The target is an antitoxin epsilon/PezA domain-containing protein from Fusobacterium.

Target sequence: MDSLYEVSQINEVNREGAAQILAKYRRYKENNNLKDGDNLVLDELENELVILYNSAFHPKTIKEAEKNENQLKLLHKIINKLTERK

Starting nanobody, numbered sequentially along the chain: EVQLVESGGGLVQAGGSLRLSCAASGSDSILLFQRWYRQAPGKQRELVASIAVLGSTEYVDSVKGRFTISRDNAENTLYLQMNSLKPEDTAVYYCWDFRLGPNPFDYWGQGTQVTVSS

This is the structural model for those sequences.
């Protein structure tokens, strides 16, 4: 088994996870009637989610893919905390 | 509740260096973004440097290559390393945190004076 296959498997999981939390965040914005520009810091958070999603297409080493996995865990925690409300 | 305390300001000659520190005191909040701002006399407060939740940094053009923002998570401290200081860098420098506790909220330090003499 070569390292490209292992990297690809991690990247697939990270890509799916990043897409899920980005979608969850965007639904939170819709449910709360938030638009771009309403809160510039929340716009920055969305940009971090987009960066993570895009970065899941590029890692070529297990170390790089695991860095993305750790970042995904952090952003997942943040988004879950932000969206906890009923 | 979070308190931010800046230190490291002072009087320095042009070309010199200073390292500002911003120590955060206890809260069960998740740190999202950190920034340094500055305000010169008679001017509006301006962004100097920022560090995002994933670690990327941004700088205003006038300090790019001279200033470095960094943080030490173990010490809960934000830094601004200022090199090649110029008289136009004279200002009160403020640290700023954006955190997620029960609600998103920002916190400001009280500021530290930096004076660069020619």
């Amino acid at each position: 088994m070569d390292s490209l296959y292992e990297v690809s498997q991690i990247n697939e999981v990270n890509r799916e996870g990043a897409a899920q939390i980005l979608a969850k965040y965007r639904r939170y914005k819709e449910n709360n009637n938030l638009k771009d520009g309403d809160n510039l810091v929340l716009d920055e958070l969305e940009n971090e989610l987009v960066i993570l999603y895009n970065s899941a297409f590029h890692p070529k080493t297990i170390k790089e893919a695991e860095k993305n996995e750790n970042q995904l865990k952090l952003l997942h925690k943040i988004i879950n905390k932000l969206t906890e409300r009923k | 509740e979070v308190q931010l305390v800046e230190s490291g300001g002072g009087l320095v000659q042009a070309g010199g260096s200073l390292r500002l520190s911003c120590a955060a005191s206890g809260s069960d909040s998740i740190l999202l973004f950190q920034r340094w701002y500055r305000q010169a006399p008679g001017k509006q407060r301006e962004l100097v440097a920022s560090i995002a939740v994933l670690g990327s940094t941004e700088y205003v053009d006038s300090v790019k290559g001279r200033f470095t923002i960094s943080r030490d998570n173990a010490e809960n401290t934000l830094y601004l390393q200022m090199n090649s200081l110029k008289p136009e860098d004279t200002a009160v420098y403020y640290c700023w945190d954006f955190r997620l506790g029960p609600n998103p909220f920002d916190y400001w330090g009280q500021g530290t004076q930096v004076t660069v003499s020619s």

All structures and outcomes here come from computational predictions assessed at the interface, not from measurements.

Q: Binder Q34, in CDR1, has no consistent contact with the target. What does Q34S do?

A: The change is predicted to be deleterious, and the candidate cannot be placed reliably on the target. Contacts do not explain this, though glutamine may support the neighbouring interface residues F33 and R35. The starting design remains the baseline, the best design so far.

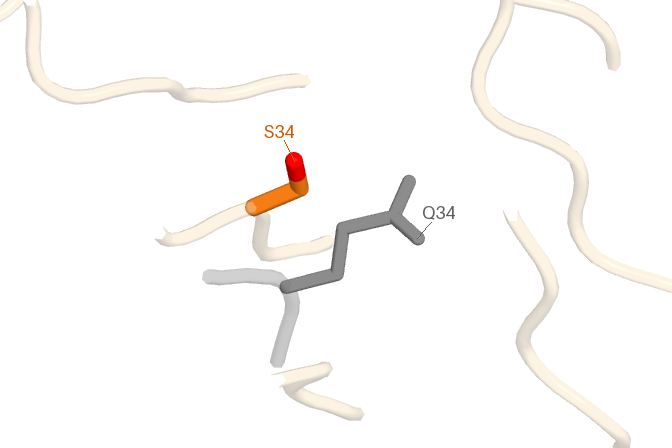
Q34S, with no target residue near enough to draw; close-ups show the old side chain in gray, the new in orange and target residues in blue. The close-ups each come from a single predicted structure, whose polar contacts are dashed; some don't hold up in repeat predictions, and the text doesn't count them.

Q: In CDR2, L54 rests against target E48, Q71 and L75 and forms a backbone hydrogen bond with E48. How does L54R fare?

A: The prediction is deleterious, with no trustworthy binding arrangement. Although arginine could in principle pair with E48, its long, charged side chain probably fits poorly beside the nonpolar L75. Leucine stays.

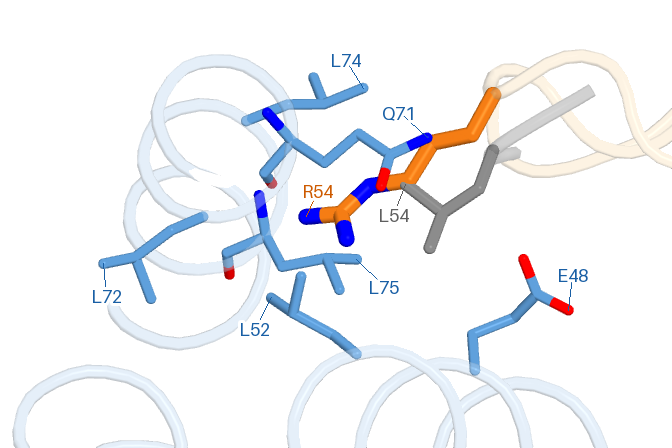
L54R overlaid on the baseline's pose, with target residues including E48, Q71 and L75.

Q: CDR3 residue P102 makes no lasting target contact. What follows from P102D?

A: This change is predicted to be strongly beneficial. D102 forms a backbone hydrogen bond with K86, the target's last residue. Removing the proline ring may let the loop reach it, and a negative charge plausibly suits this lysine- and arginine-rich end of the target. The P102D design becomes the baseline.

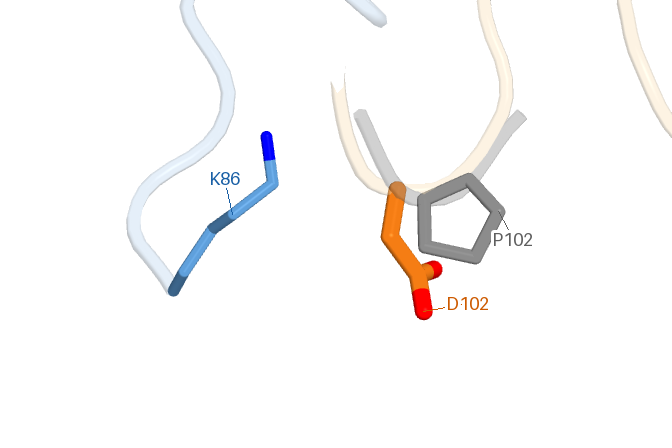
P102D and target K86.

Q: Nearby in CDR3, P104 only grazes target L82. What happens with P104I?

A: A deleterious effect is predicted. Isoleucine packs against L82, and binder S56 gains a hydrogen bond to target E48, but binder V53 loses touch with target L75. These distant shifts in CDR2 suggest that the nanobody settles differently, offsetting the local gain. Proline is kept.

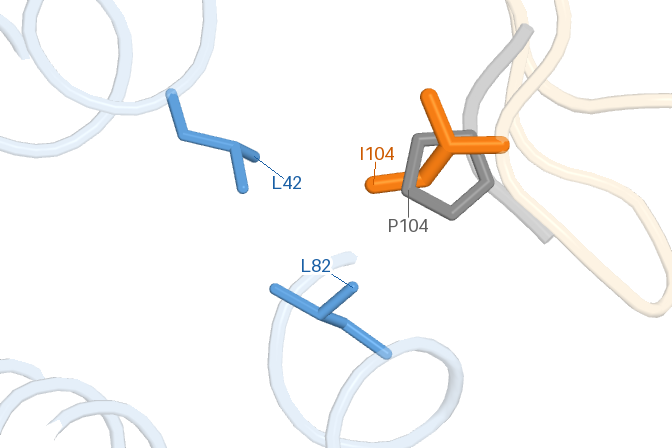
P104I with target L42 and L82.

Q: Binder D102 has its backbone hydrogen bond with target K86. What is the effect of D102Y?

A: It is predicted to be strongly deleterious. Tyrosine lies against target R85, but the K86 bond disappears, as do the contacts of binder V53 with L75 and binder L100 with I78. Merely lacking proline is thus not enough here, and aspartate's small size or charge probably matters. D102 stays.

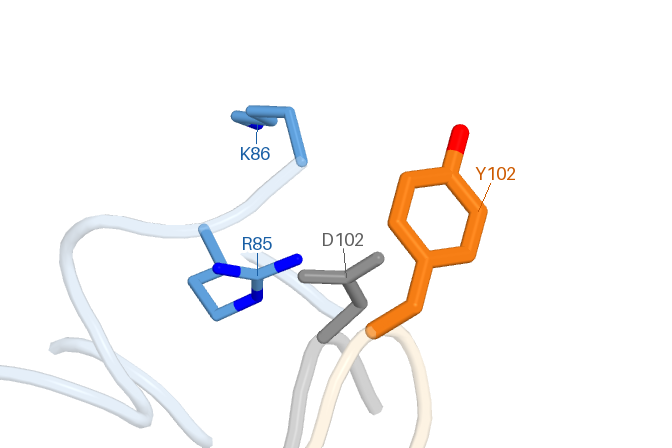
D102Y with target R85 and K86.

Q: L100, in CDR3, nestles against target I78, K81 and L82. How does L100S compare?

A: This candidate's change is predicted to be highly deleterious, leaving no dependable model of the complex. Serine is likely too short and polar to cover I78, L82 and the hydrocarbon stem of K81. The baseline keeps leucine.

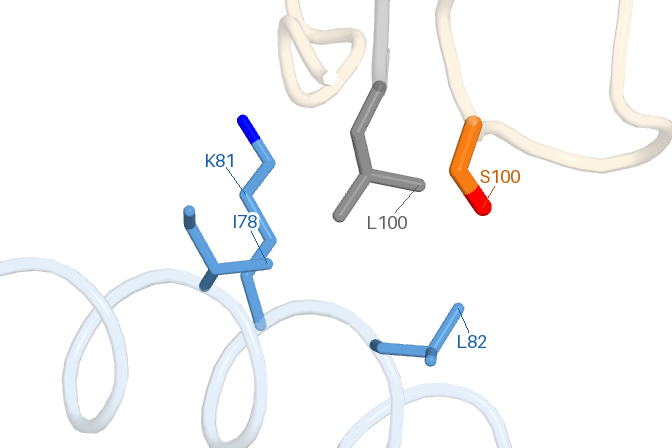
L100S with target I78, K81 and L82.

Q: The ring of F33, in CDR1, lies along a target helix at V41, E44, L45 and E48. What does F33L do?

A: The predicted effect is strongly deleterious, and the nanobody's placement becomes uncertain. Leucine is still hydrophobic, so the likely shortfall is shape: it lacks the broad, flat face that spans these helical turns. The change is dropped.

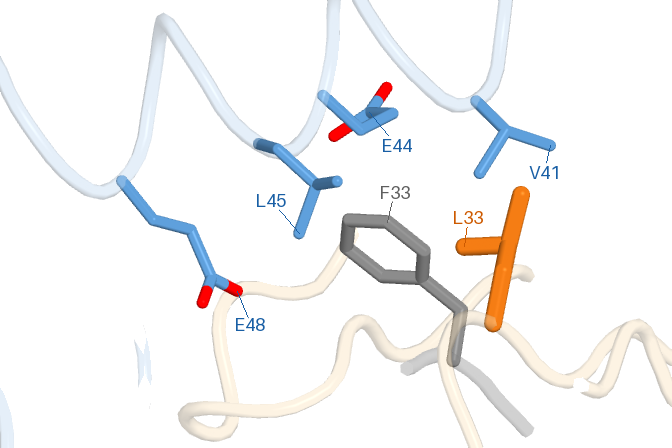
F33L with target V41, E44, L45 and E48.

Q: Back in CDR2, L54 contacts target E48, Q71 and L75. What comes of L54F?

A: Phenylalanine is predicted to be very deleterious, with no convincing docked structure. Taken with arginine, this suggests a site that suits a compact aliphatic side chain and has little room for a larger one, whether charged or nonpolar. L54 remains.

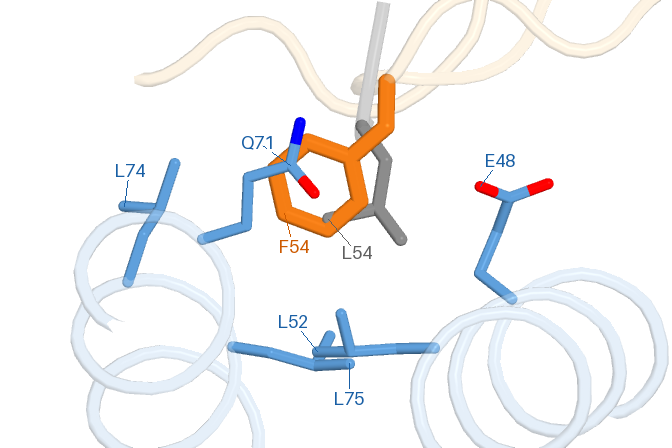
L54F with target residues including E48, Q71 and L75.

Q: Binder F33 touches the acidic E44 and E48 as well as V41 and L45. How does F33K turn out?

A: It is predicted to be strongly deleterious, and no reliable pose emerges. Any attraction to the glutamates apparently cannot replace the ring's coverage of V41 and L45. Like leucine, lysine lacks that flat surface, and F33 is retained.

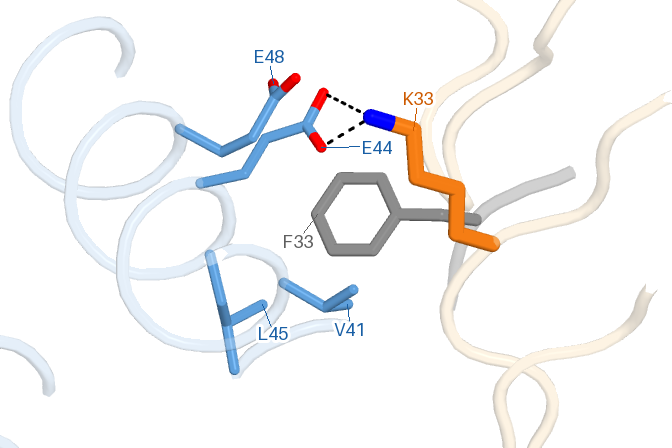
F33K with target V41, E44, L45 and E48.

Q: R35, in CDR1, forms a salt bridge with target E44. What does R35S bring?

A: The change is predicted to be highly deleterious, and the complex can no longer be modelled with confidence. Serine has neither arginine's reach nor its positive charge, so the loss of the E44 pairing is the probable cause. Arginine stays.

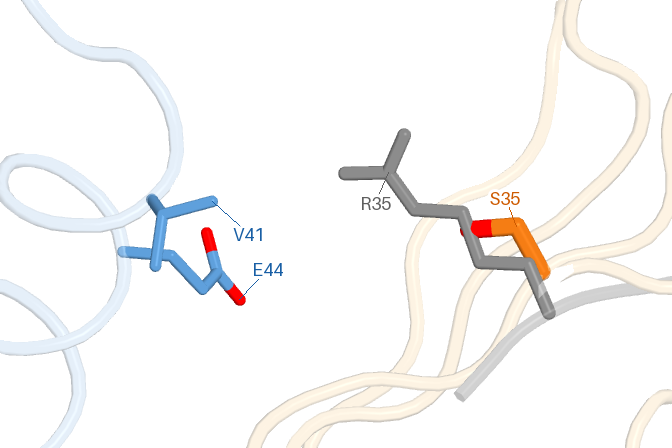
R35S with target V41 and E44.

Q: Binder P104 lightly brushes target L82 in the baseline. What about P104V?

A: A strongly deleterious effect is predicted. Valine also just brushes L82. Binder S56 gains a hydrogen bond to E48 and V53 picks up I78, but F33 and V53 both lose E48, and V53 loses L75. Since isoleucine and valine both disturb distant contacts, proline's rigidity may help set how the nanobody sits. It is kept.

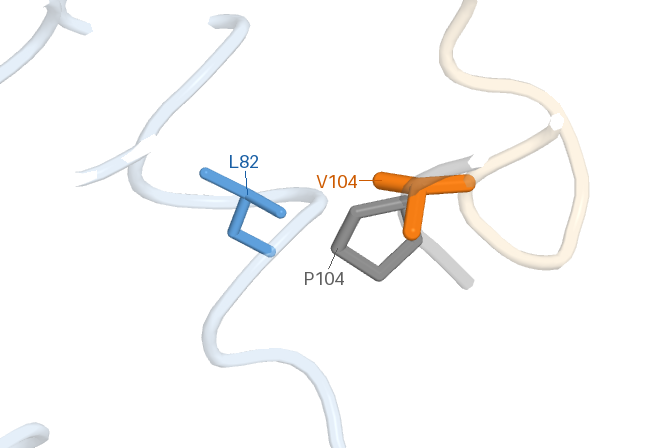
P104V and target L82.

Q: G101, in CDR3, makes only marginal contact with target K81. How does G101E do?

A: Glutamate is predicted to be deleterious. Its contact with K81 remains marginal, and no salt bridge appears despite the opposite charges. The contacts leave the decline unexplained, although the loop may need glycine's backbone freedom. The baseline is unchanged.

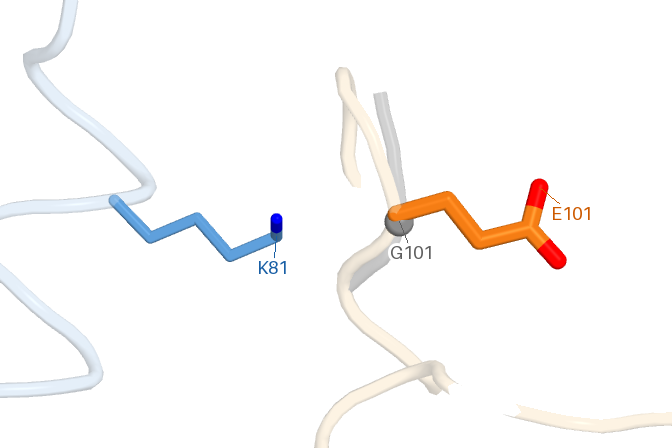
G101E and target K81.

Q: CDR1 residue L32 sits against target I78. What is the result of L32Y?

A: The prediction is strongly deleterious, with no well-defined placement on the target. Tyrosine's larger ring and polar hydroxyl may crowd a spot where leucine fits against the nonpolar I78. L32 is retained.

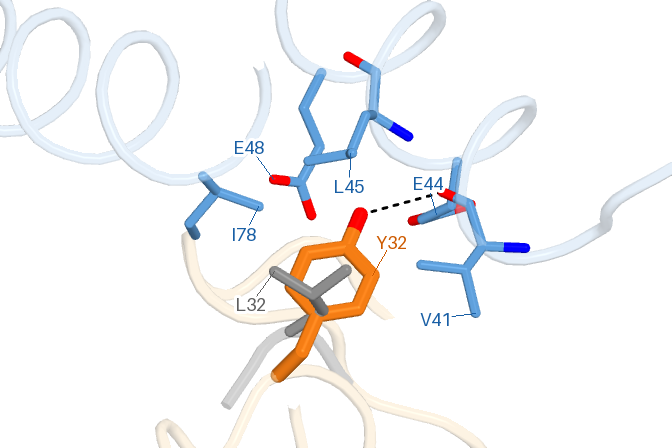
L32Y with target V41, E44, L45, E48 and I78.

Q: F98, in CDR3, leans on target V41. What does F98R do?

A: This change is predicted to be very deleterious, and the candidate finds no credible pose. Arginine probably brings a charge too close to the hydrophobic V41 and its neighbour L42, with no acidic partner to compensate. It is not carried forward.

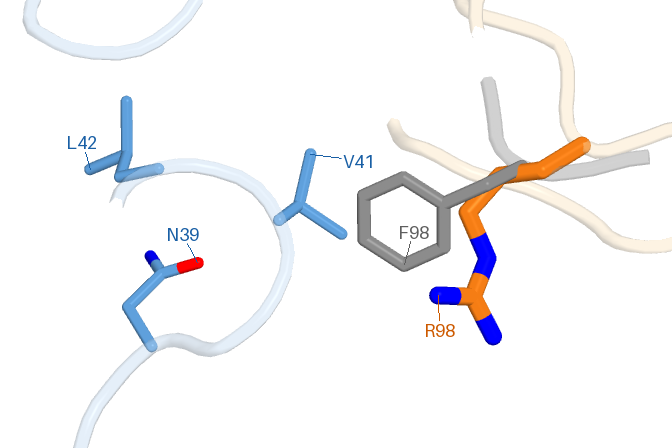
F98R with target N39, V41 and L42.

Q: W96, at the base of CDR3, also contacts target V41. How does W96L fare?

A: Leucine is predicted to be strongly deleterious, leaving the binding arrangement unresolved. The large indole ring may be needed to reach V41 or to brace the surrounding binder residues. Tryptophan stays.

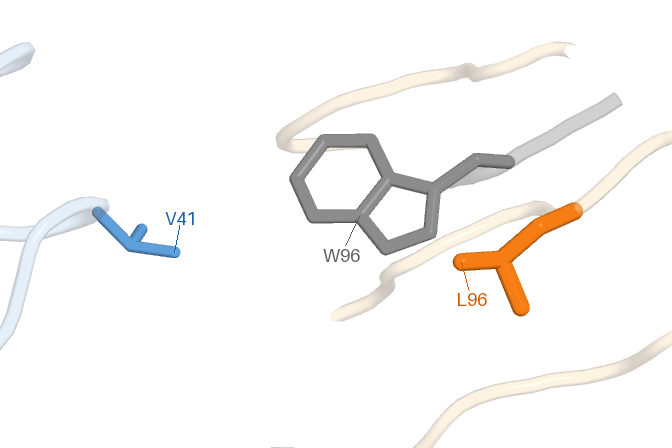
W96L and target V41.

Q: With binder W96 still against target V41, what happens with W96V?

A: Here too the predicted effect is highly deleterious, and no reliable complex forms in the model. Both aliphatic replacements are much smaller than tryptophan, suggesting that hydrophobicity alone is insufficient at this position. The baseline keeps W96.

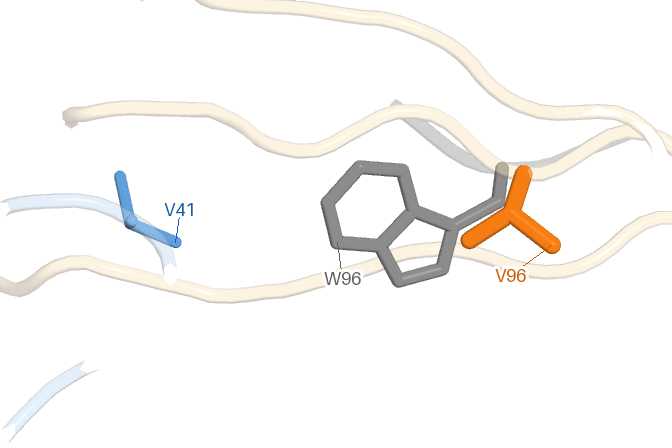
W96V and target V41.

Q: Binder F98 presses its ring against target V41. What is the effect of F98A?

A: It is predicted to be beneficial. Alanine still contacts V41, so the ring appears dispensable. Together with the arginine result, this suggests a preference for a small, nonpolar side chain, perhaps because it lets CDR3 settle more comfortably. F98A joins the baseline.

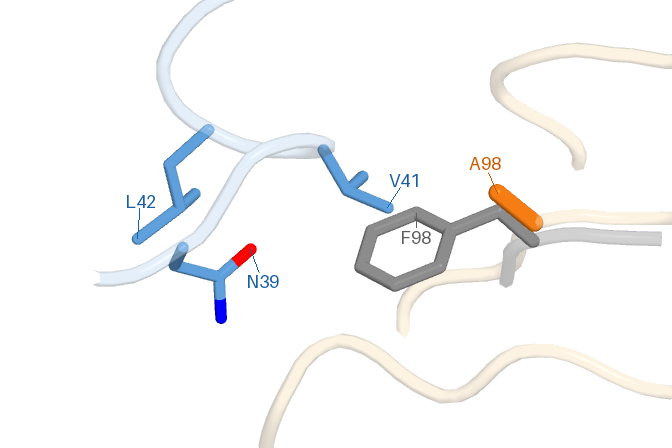
F98A with target N39, V41 and L42.

The best design overall is P102D+F98A. It is predicted to be a large improvement on the start, although its modelled interface is only moderately certain. It keeps the original main contacts, adds the K86 hydrogen bond, and has binder P104 resting against target L42.

Final sequence: EVQLVESGGGLVQAGGSLRLSCAASGSDSILLFQRWYRQAPGKQRELVASIAVLGSTEYVDSVKGRFTISRDNAENTLYLQMNSLKPEDTAVYYCWDARLGDNPFDYWGQGTQVTVSS

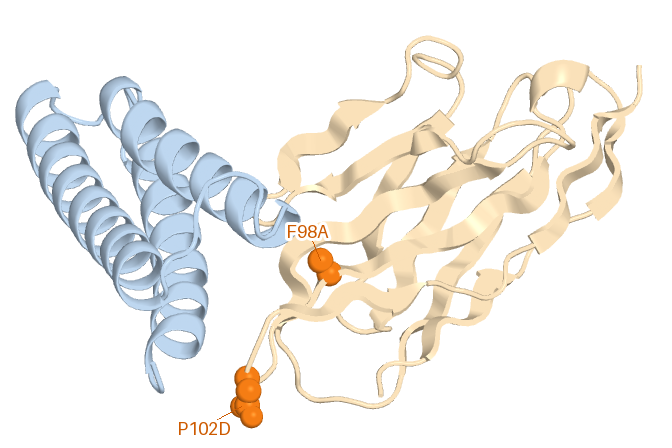
The final complex, with the target in pale blue, the binder in pale orange and the P102D+F98A side chains as orange spheres.

The predictions favor a binder that covers the target's nonpolar helical surface with well-fitted side chains and adds specific polar contacts. Along the target stretch from V41 to E48, they favor an aromatic ring at binder position 33, tryptophan at 96, a small alanine at 98, and arginine at 35 to pair with E44. Around target L75, I78 and L82, they favor leucines at binder positions 32, 54 and 100. Binder I30 and V53 also contact this surface, but neither is varied here.

Within CDR3, the predictions favor aspartate at 102, which reaches target K86, with glycine at 101 and proline at 104. Q34 is also preferred over serine despite having no steady target contact.

They disfavor shrinking F33, R35, W96 or L100, enlarging L32 or L54, and placing positive charges against nonpolar patches at binder positions 33, 54 or 98. A nearby opposite charge does not by itself make a change favorable, and neither does a new local contact when established packing is lost elsewhere.